# Nanobody design against the copper chaperone CopZ

The target is the copper chaperone CopZ from Bacillaceae.

Target sequence: MKETLKVEGMTCSCCVGKVEKSINQLDGVSSIKIDVDHKEVQVSFNKETVSLGQIKEKIEEEGYKVI

Starting nanobody, numbered sequentially along the chain: QVQLVESGGGLVQAGGSLRLSCAVSGRTSSVLYLGWFRQAPGKEREFVAGINWVYDEPYVADSAKGRFTISRDNAKNSVYLQMDSLKPEDTALYYCAATLIFRSDSPLRFEDVSYWGQGTQVTVSS

Predicted structure:
Amino acid sequence: MKETLKVEGMTCSCCVGKVEKSINQLDGVSSIKIDVDHKEVQVSFNKETVSLGQIKEKIEEEGYKVI
Amino acid sequence: QVQLVESGGGLVQAGGSLRLSCAVSGRTSSVLYLGWFRQAPGKEREFVAGINWVYDEPYVADSAKGRFTISRDNAKNSVYLQMDSLKPEDTALYYCAATLIFRSDSPLRFEDVSYWGQGTQVTVSS
Repeated sequence: MKETLKVEGMTCSCCVGKVEKSINQLDGVSSIKIDVDHKEVQVSFNKETVSLGQIKEKIEEEGYKVI
Repeated sequence: QVQLVESGGGLVQAGGSLRLSCAVSGRTSSVLYLGWFRQAPGKEREFVAGINWVYDEPYVADSAKGRFTISRDNAKNSVYLQMDSLKPEDTALYYCAATLIFRSDSPLRFEDVSYWGQGTQVTVSS
């Protein structure tokens, strides 16, 4: 499964690292692409193991708004 | 915007060394990956080496391993490519490249490059 989330507030490499590490705490995420310029987080994941809602929650826990 | 300025190219004999510099200015905090590509006459632009700025992880292409070293100077917002044991096959136009895209599963990709420098020529004579 591959889904793209719009995420505000990721403006630097430190921010990207925090988001990537937070998402990687979830089992079932296979790859992450973060595009700072377009404010996008694209995740590939196993929908039987993890949900998009859990991924959104991790991003929001770091303080970034998913829109 | 991000501006990239290369320097350090030139003519060198085989077995010699050169150090390329890429100075980064403008929106530097958004740069996630910085590296070098090269293009020899009649060939496509190929990855040489880069540094992932999220985790400070260097990557060097197989053709350059053991000969080229990439390093970063955060205070100067610069990246350096130290090229040792140069061969005539290393002759190419070397481009600094920057991206605002992070990928967890791959090094710097040509299609992800957001900004290119003008290129600096490296010529290795036998």

All structures and binding changes described here come from computational prediction, and none has been measured in the lab.

## CDR3 and the target strand

R103W/D105Y, in CDR3 of the starting nanobody, is predicted to bind much worse. Arg103 lies against target Lys33 despite their like charges. Tryptophan keeps that packing and removes the repulsion, but Tyr105 loses the contact that Asp105 makes with target Ser31. Relieving the charge conflict is not enough here, perhaps because this stretch of the loop has trouble accommodating the aromatic rings.

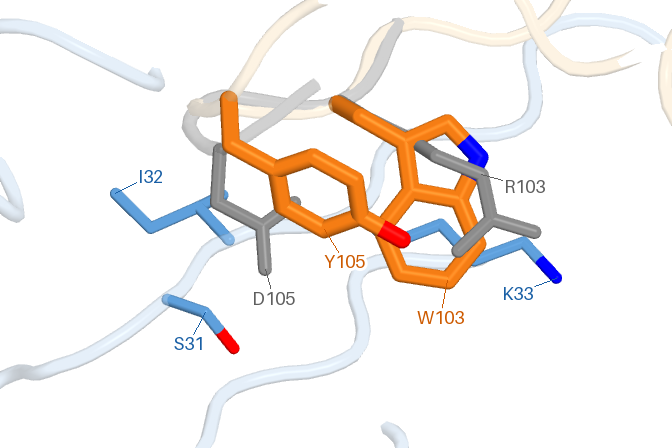
R103W/D105Y beside target Ser31, Ile32 and Lys33, with old side chains in gray, new ones in orange and target residues in blue. Here and below, any dashes link polar atoms that lie close in one sampled model; the text counts only contacts that most of the models share.

W53L/I101T leaves predicted affinity about the same. In CDR2, leucine only grazes target Ser13, as Trp53 does. In CDR3, Ile101 rests on target Lys33 and Asp35, while threonine, also branched but smaller, retains only Lys33. Both changes appear tolerable, and the starting design remains the running best.

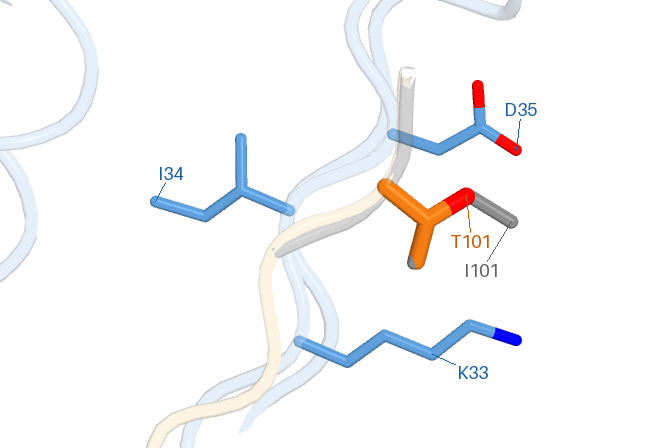
I101T beside target Lys33, Ile34 and Asp35.

## The helix face and nearby contacts

With R27D/V54Y/F102N, predicted affinity is much lower. The model cannot place this candidate reliably, so only the original contacts offer clues. Arg27 in CDR1 forms a salt bridge with target Asp37, which aspartate would repel. Val54 in CDR2 fits against Ser13 and Val16 of the target helix, and Phe102 in CDR3 covers target Val16 and Glu20. Charge reversal, crowding and loss of hydrophobic surface are all plausible causes.

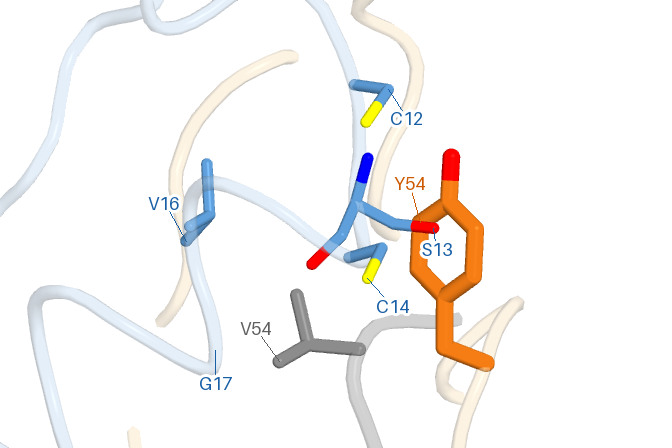
V54Y laid onto the earlier design's pose, near target Ser13, Val16 and Gly17.

V54F/L100F has a strongly negative predicted effect. The nanobody shifts on the target, and Phe54 meets target Gly17 in place of Ser13 and Val16. In CDR3, Phe100 still touches target Asp37 but lacks the backbone hydrogen bond between Leu100 and target Val36. Binder Leu32 also loses Val36. The larger rings probably cannot fit without displacing the interface.

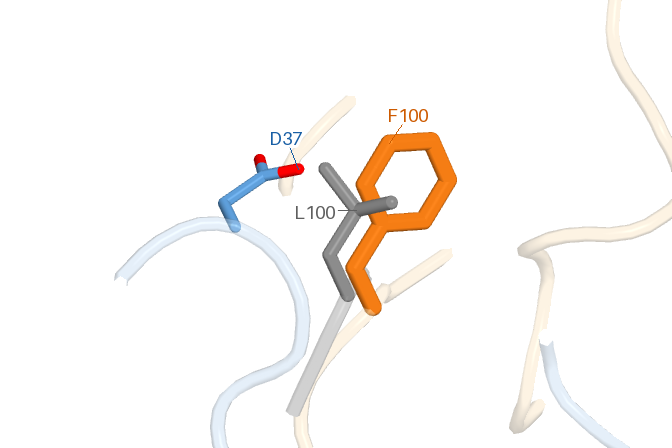
L100F next to target Asp37.

The CDR3 candidate I101R/R103E is predicted to bind far worse. Both new charges find partners, with Arg101 forming a salt bridge to target Asp35 and Glu103 to target Lys33. However, position 101 no longer packs on Lys33, and binder Ser104 loses its packing on target Ile32 and a hydrogen bond to that residue's backbone. Close fit along this strand seems to matter more than complementary charges, whose gain on an exposed surface is often small.

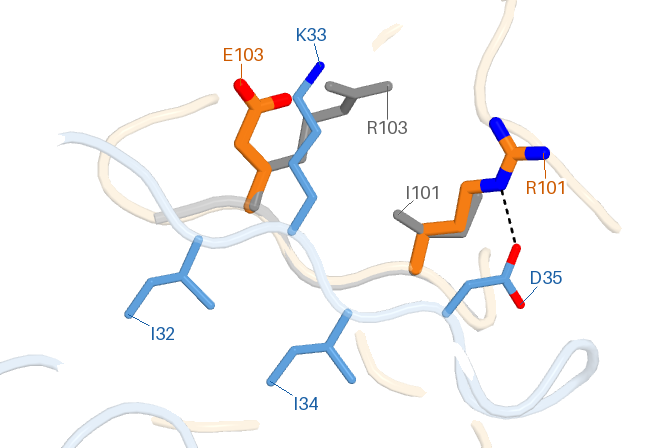
I101R/R103E along target Ile32, Lys33, Ile34 and Asp35.

Predicted affinity is lower for S30Y/Y55T. In CDR1, Tyr30 trades the hydrogen bond from Ser30 to the backbone of target Thr11 for packing on target Thr11 and Val36. In CDR2, Tyr55 hydrogen-bonds to target Glu20 and lies against Glu20 and Lys21, whereas the shorter threonine makes no lasting contact. Binder Phe102 gains target Ile34 and binder Leu32 loses Val36. Uncovering the helix is a likely cost.

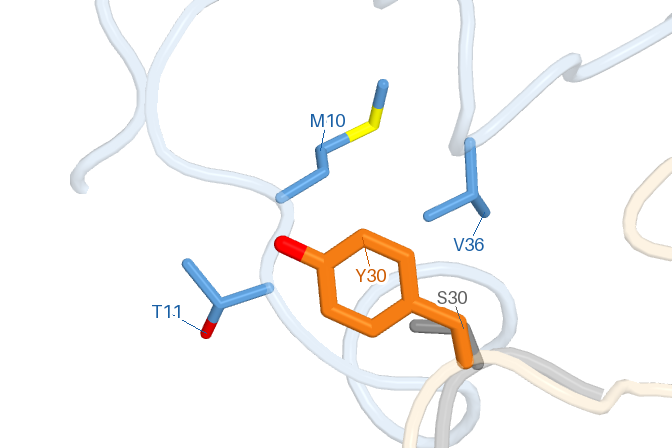
S30Y near target Met10, Thr11 and Val36.

## The Asp37 loop and the helix

S30G/L100K/S104A is predicted to bind better and becomes the running best. Lys100 keeps leucine's backbone hydrogen bond to target Val36 and its packing on Asp37, and adds a salt bridge to that aspartate. Ala104 preserves the backbone pairing with target Ile32, giving up serine's other contacts there and packing on target Glu20. Gly30 only brushes target Thr11 and Val36. The new charge pair is an attractive explanation, though the mutations are not tested separately.

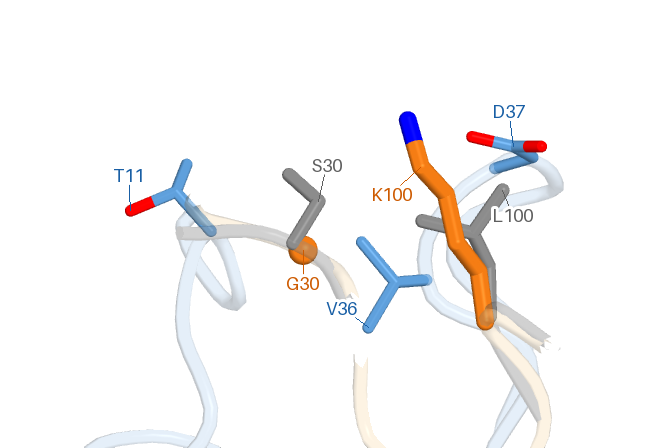
L100K and S30G with target Thr11, Val36 and Asp37.

For S29P/L32F/V54A, the predicted effect is strongly negative, and no dependable binding arrangement emerges. In the running best, Leu32 of CDR1 sits against target Ser13, Val16 and Val36, with binder Val54 sharing Ser13 and Val16. Phenylalanine may overfill this patch while alanine underfills it. Ser29 hardly contacts the target, but proline could distort CDR1.

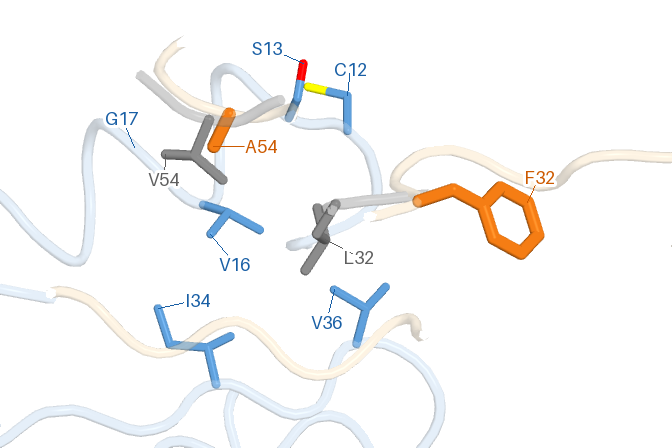
L32F/V54A around target Ser13, Val16, Ile34 and Val36.

Y55E/F102L gives much lower predicted affinity. The modelled complex is too uncertain to read. In the running best, Tyr55 spans target Gly17, Glu20 and Lys21, hydrogen-bonding to the Gly17 backbone and to Glu20. Glutamate would bring a like charge to Glu20, and leucine would offer less surface than Phe102 to target Val16 and Glu20. Both mutations remove an aromatic ring from the helix face.

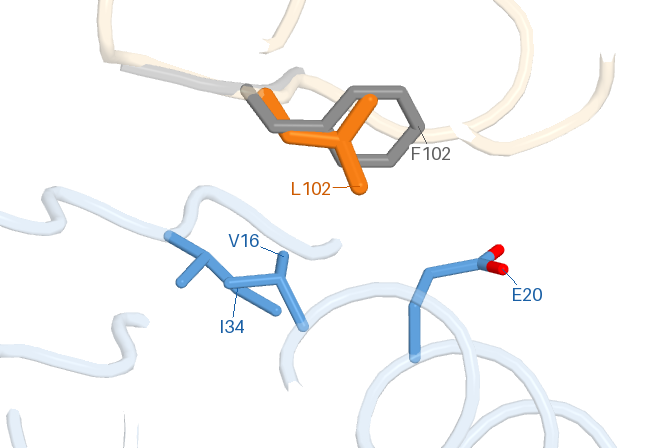
F102L beside target Val16, Glu20 and Ile34.

Y55S/K100L is also predicted to bind much worse, with no reliable placement on the target. Serine is probably too short to replace Tyr55 on the helix, and leucine cannot form the salt bridge from Lys100 to target Asp37. Leu100 is compatible with the starting complex, so its return alone seems unlikely to explain the result.

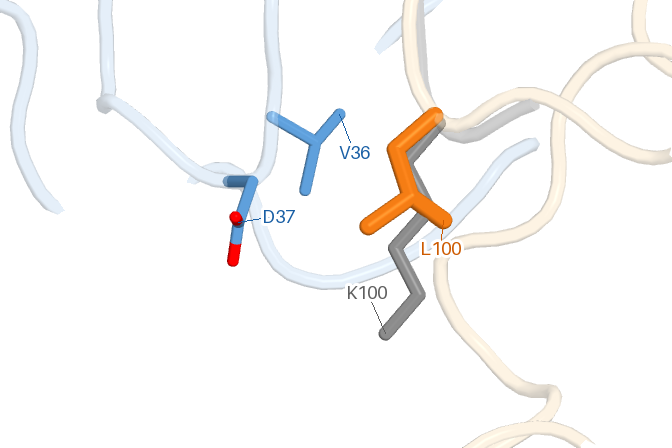
K100L beside target Val36 and Asp37.

The CDR2 pair W53T/Y55L lowers predicted affinity sharply. Thr53 skims target Ser13 just as tryptophan does. Leu55 makes only slight contact with target Glu20, losing tyrosine's hydrogen bonds and helix packing, although binder Phe102 picks up target Ile34. Position 55 is the likelier cause, suggesting that hydrophobicity cannot replace the ring's reach and hydroxyl group.

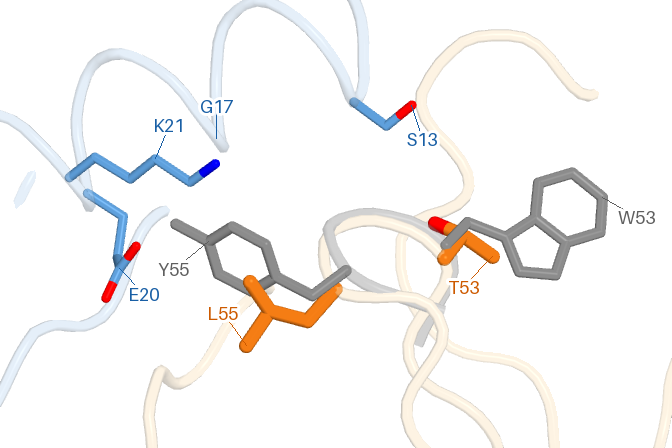
W53T/Y55L near target Ser13, Gly17, Glu20 and Lys21.

## The edges of the interface

G30Y/R103W has a large negative predicted effect. Tyr30 packs on target Thr11 and Val36, which glycine scarcely reaches, and Trp103 stays on target Lys33 without the like charge. These contacts do not explain the loss. Each mutation has already appeared in another candidate with lower predicted affinity, so either could contribute.

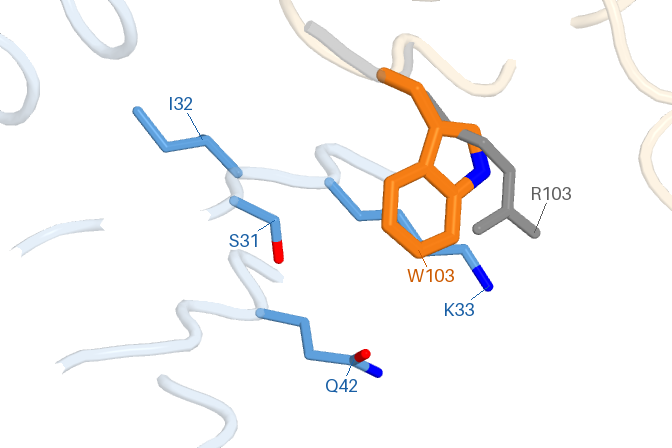
R103W near target Ser31, Ile32, Lys33 and Gln42.

S29D/L108P raises predicted affinity, and both mutations are carried forward. Asp29 in CDR1, like serine, lies only loosely against target Thr11, Cys12 and Ser13. Position 108 in CDR3 has no stable target contact as either leucine or proline. Elsewhere, binder Lys100 gains packing on target Val36. The benefit may be indirect, for example through proline restricting the shape of CDR3.

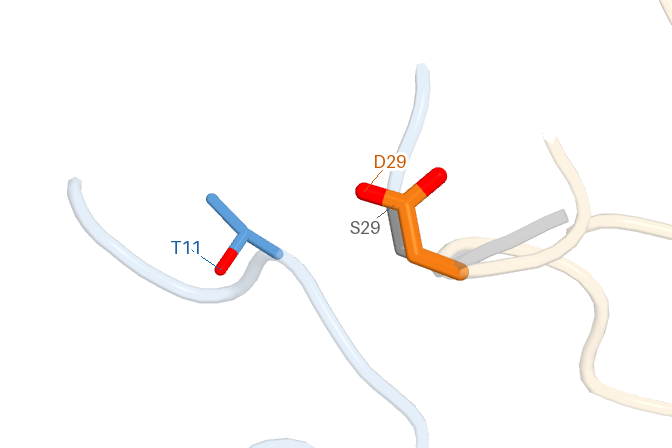
S29D next to target Thr11.

Y33S/K100R has a positive predicted effect and becomes the running best. Position 33 in CDR1 makes no sustained contact with the target before or after. Arg100 keeps lysine's backbone hydrogen bond to target Val36, its packing on Val36 and Asp37, and the Asp37 salt bridge, while binder Asp105 regains target Ser31. Arginine's broad guanidinium group may suit the aspartate better, or the smaller Ser33 may let the loops settle.

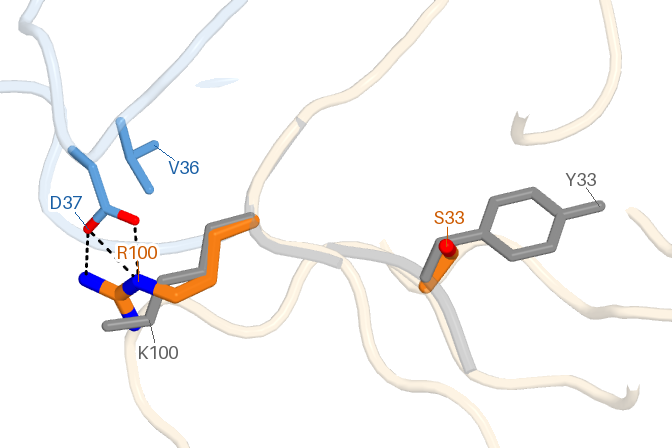
K100R/Y33S with target Val36 and Asp37.

## Positions facing Asp37 and Glu20

Predicted affinity is far lower with R100H/I101V, and the model finds no convincing complex. Histidine is shorter than Arg100 and mostly uncharged at neutral pH, making it a poor partner for target Asp37. Valine trims the side chain that rests on target Lys33 and Asp35. Because the similarly sized Thr101 is tolerated in an earlier candidate, histidine is the stronger suspect.

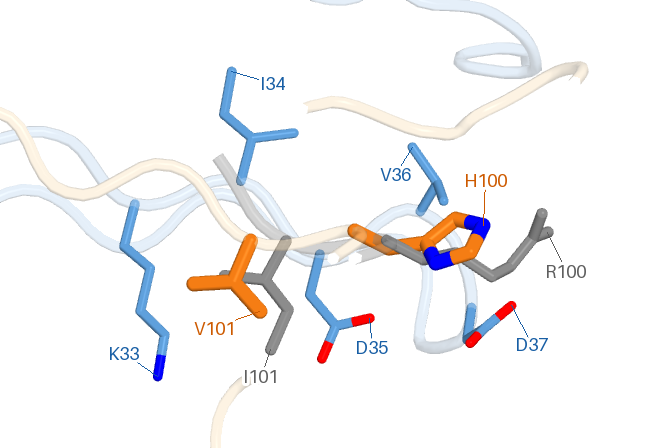
R100H/I101V laid onto the earlier design's pose, along target Lys33 to Asp37.

G30A/Y55D is predicted to bind much worse. Ala30 remains at the fringe, near target Thr11, Cys12 and Val36. Asp55 loses tyrosine's hold on target Gly17 and Glu20 and may be repelled by the glutamate. Other binder residues rearrange: Asp29 takes over from Trp53 in hydrogen-bonding to target Ser13, and Phe102 gains target Ile34, but Ala104 leaves target Glu20 and Asp105 leaves target Ser31. Losing the tyrosine may thus unsettle contacts well beyond its own.

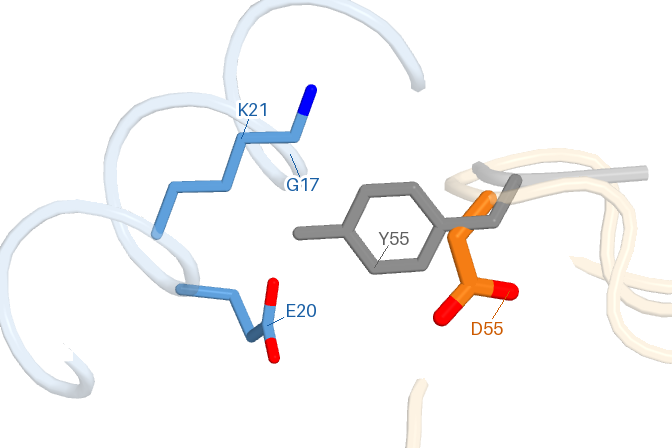
Y55D facing target Gly17, Glu20 and Lys21.

The predicted effect of G30S/L32F/S114E is strongly negative, and the candidate's position on the target is unresolved. Ser30 restores a starting residue. Phe32 again puts a ring where leucine fits among target Ser13, Val16 and Val36. In CDR3, Glu114 places a negative charge where serine grazes target Asp37. Crowding and repulsion could both be involved.

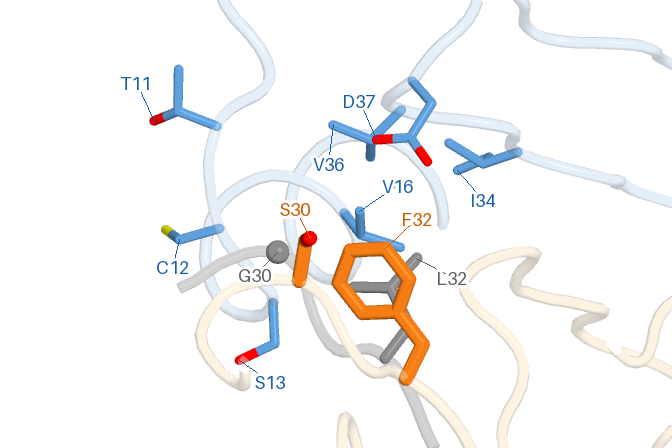
L32F/G30S near target Thr11, Ser13, Val16 and Val36.

R100G/F102P lowers predicted affinity greatly and yields no trustworthy structure of the complex. Glycine removes the side chain that pairs with target Asp37. Proline removes the ring covering target Val16 and Glu20 and has no backbone NH, so it could also disrupt the hydrogen bonding between Phe102 and the target Ile34 backbone.

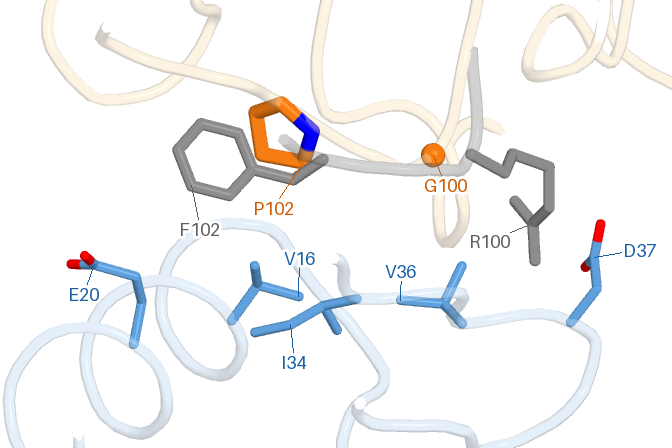
R100G/F102P laid onto the earlier design's pose, with target Val16, Glu20, Ile34, Val36 and Asp37.

Y55S/S114R is predicted to bind worse. Arg114 turns a glancing contact with target Asp37 into a salt bridge, but Ser55 loses tyrosine's contacts with target Gly17 and Glu20. As with Asp55, binder Asp29 replaces Trp53 in bonding to target Ser13, binder Phe102 gains target Ile34, and binder Ala104 leaves Glu20. The added charge pair apparently does not make up for the missing tyrosine.

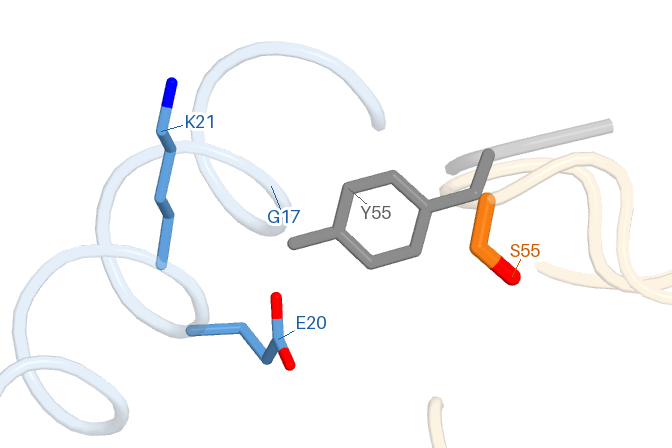
Y55S facing target Gly17, Glu20 and Lys21.

## The overall interface

The best design is the Y33S/K100R candidate, which differs from the start by S29D/S30G/Y33S/L100R/S104A/L108P. Its predicted affinity is much higher than that of the starting nanobody, and its interface is modelled with confidence.

Final sequence: QVQLVESGGGLVQAGGSLRLSCAVSGRTDGVLSLGWFRQAPGKEREFVAGINWVYDEPYVADSAKGRFTISRDNAKNSVYLQMDSLKPEDTALYYCAATRIFRADSPPRFEDVSYWGQGTQVTVSS

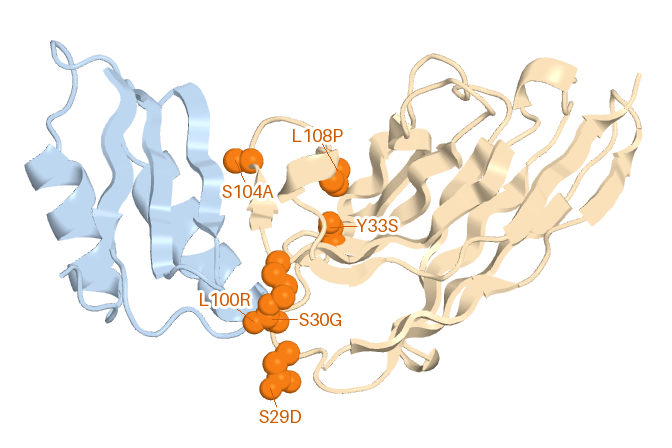
The whole final complex, with the target in pale blue, the binder in pale orange and side chains that differ from the start as orange spheres.

The predictions favor a binder that covers the CopZ helix while pairing its CDR3 backbone with the neighboring strand and loop. On the helix, they favor medium-sized aliphatic side chains, binder Leu32 and Val54, around target Ser13 and Val16. Beside these, binder Phe102 covers Val16 and Glu20, and binder Tyr55 supplies both packing and hydrogen bonds at Gly17 and Glu20. Every candidate that replaces any of these residues is predicted to bind worse, though always with other mutations present.

Binder positions 100, 102 and 104 make backbone hydrogen bonds to target Val36, Ile34 and Ile32, respectively. The predictions favor a long, positive side chain at 100 to reach target Asp37, a compact branched one at 101, and a small one at 104. Glycine at binder position 30 and Asp29, Ser33 and Pro108 accompany predicted gains with little or no direct contact.

The changes to avoid, on these predictions, are added aromatic bulk at binder positions 30, 32, 54, 100 and 103, shorter or acidic replacements for Tyr55, and probably negative charges facing target Asp37. New salt bridges are not favored when they come at the expense of helix coverage or fit along the strand.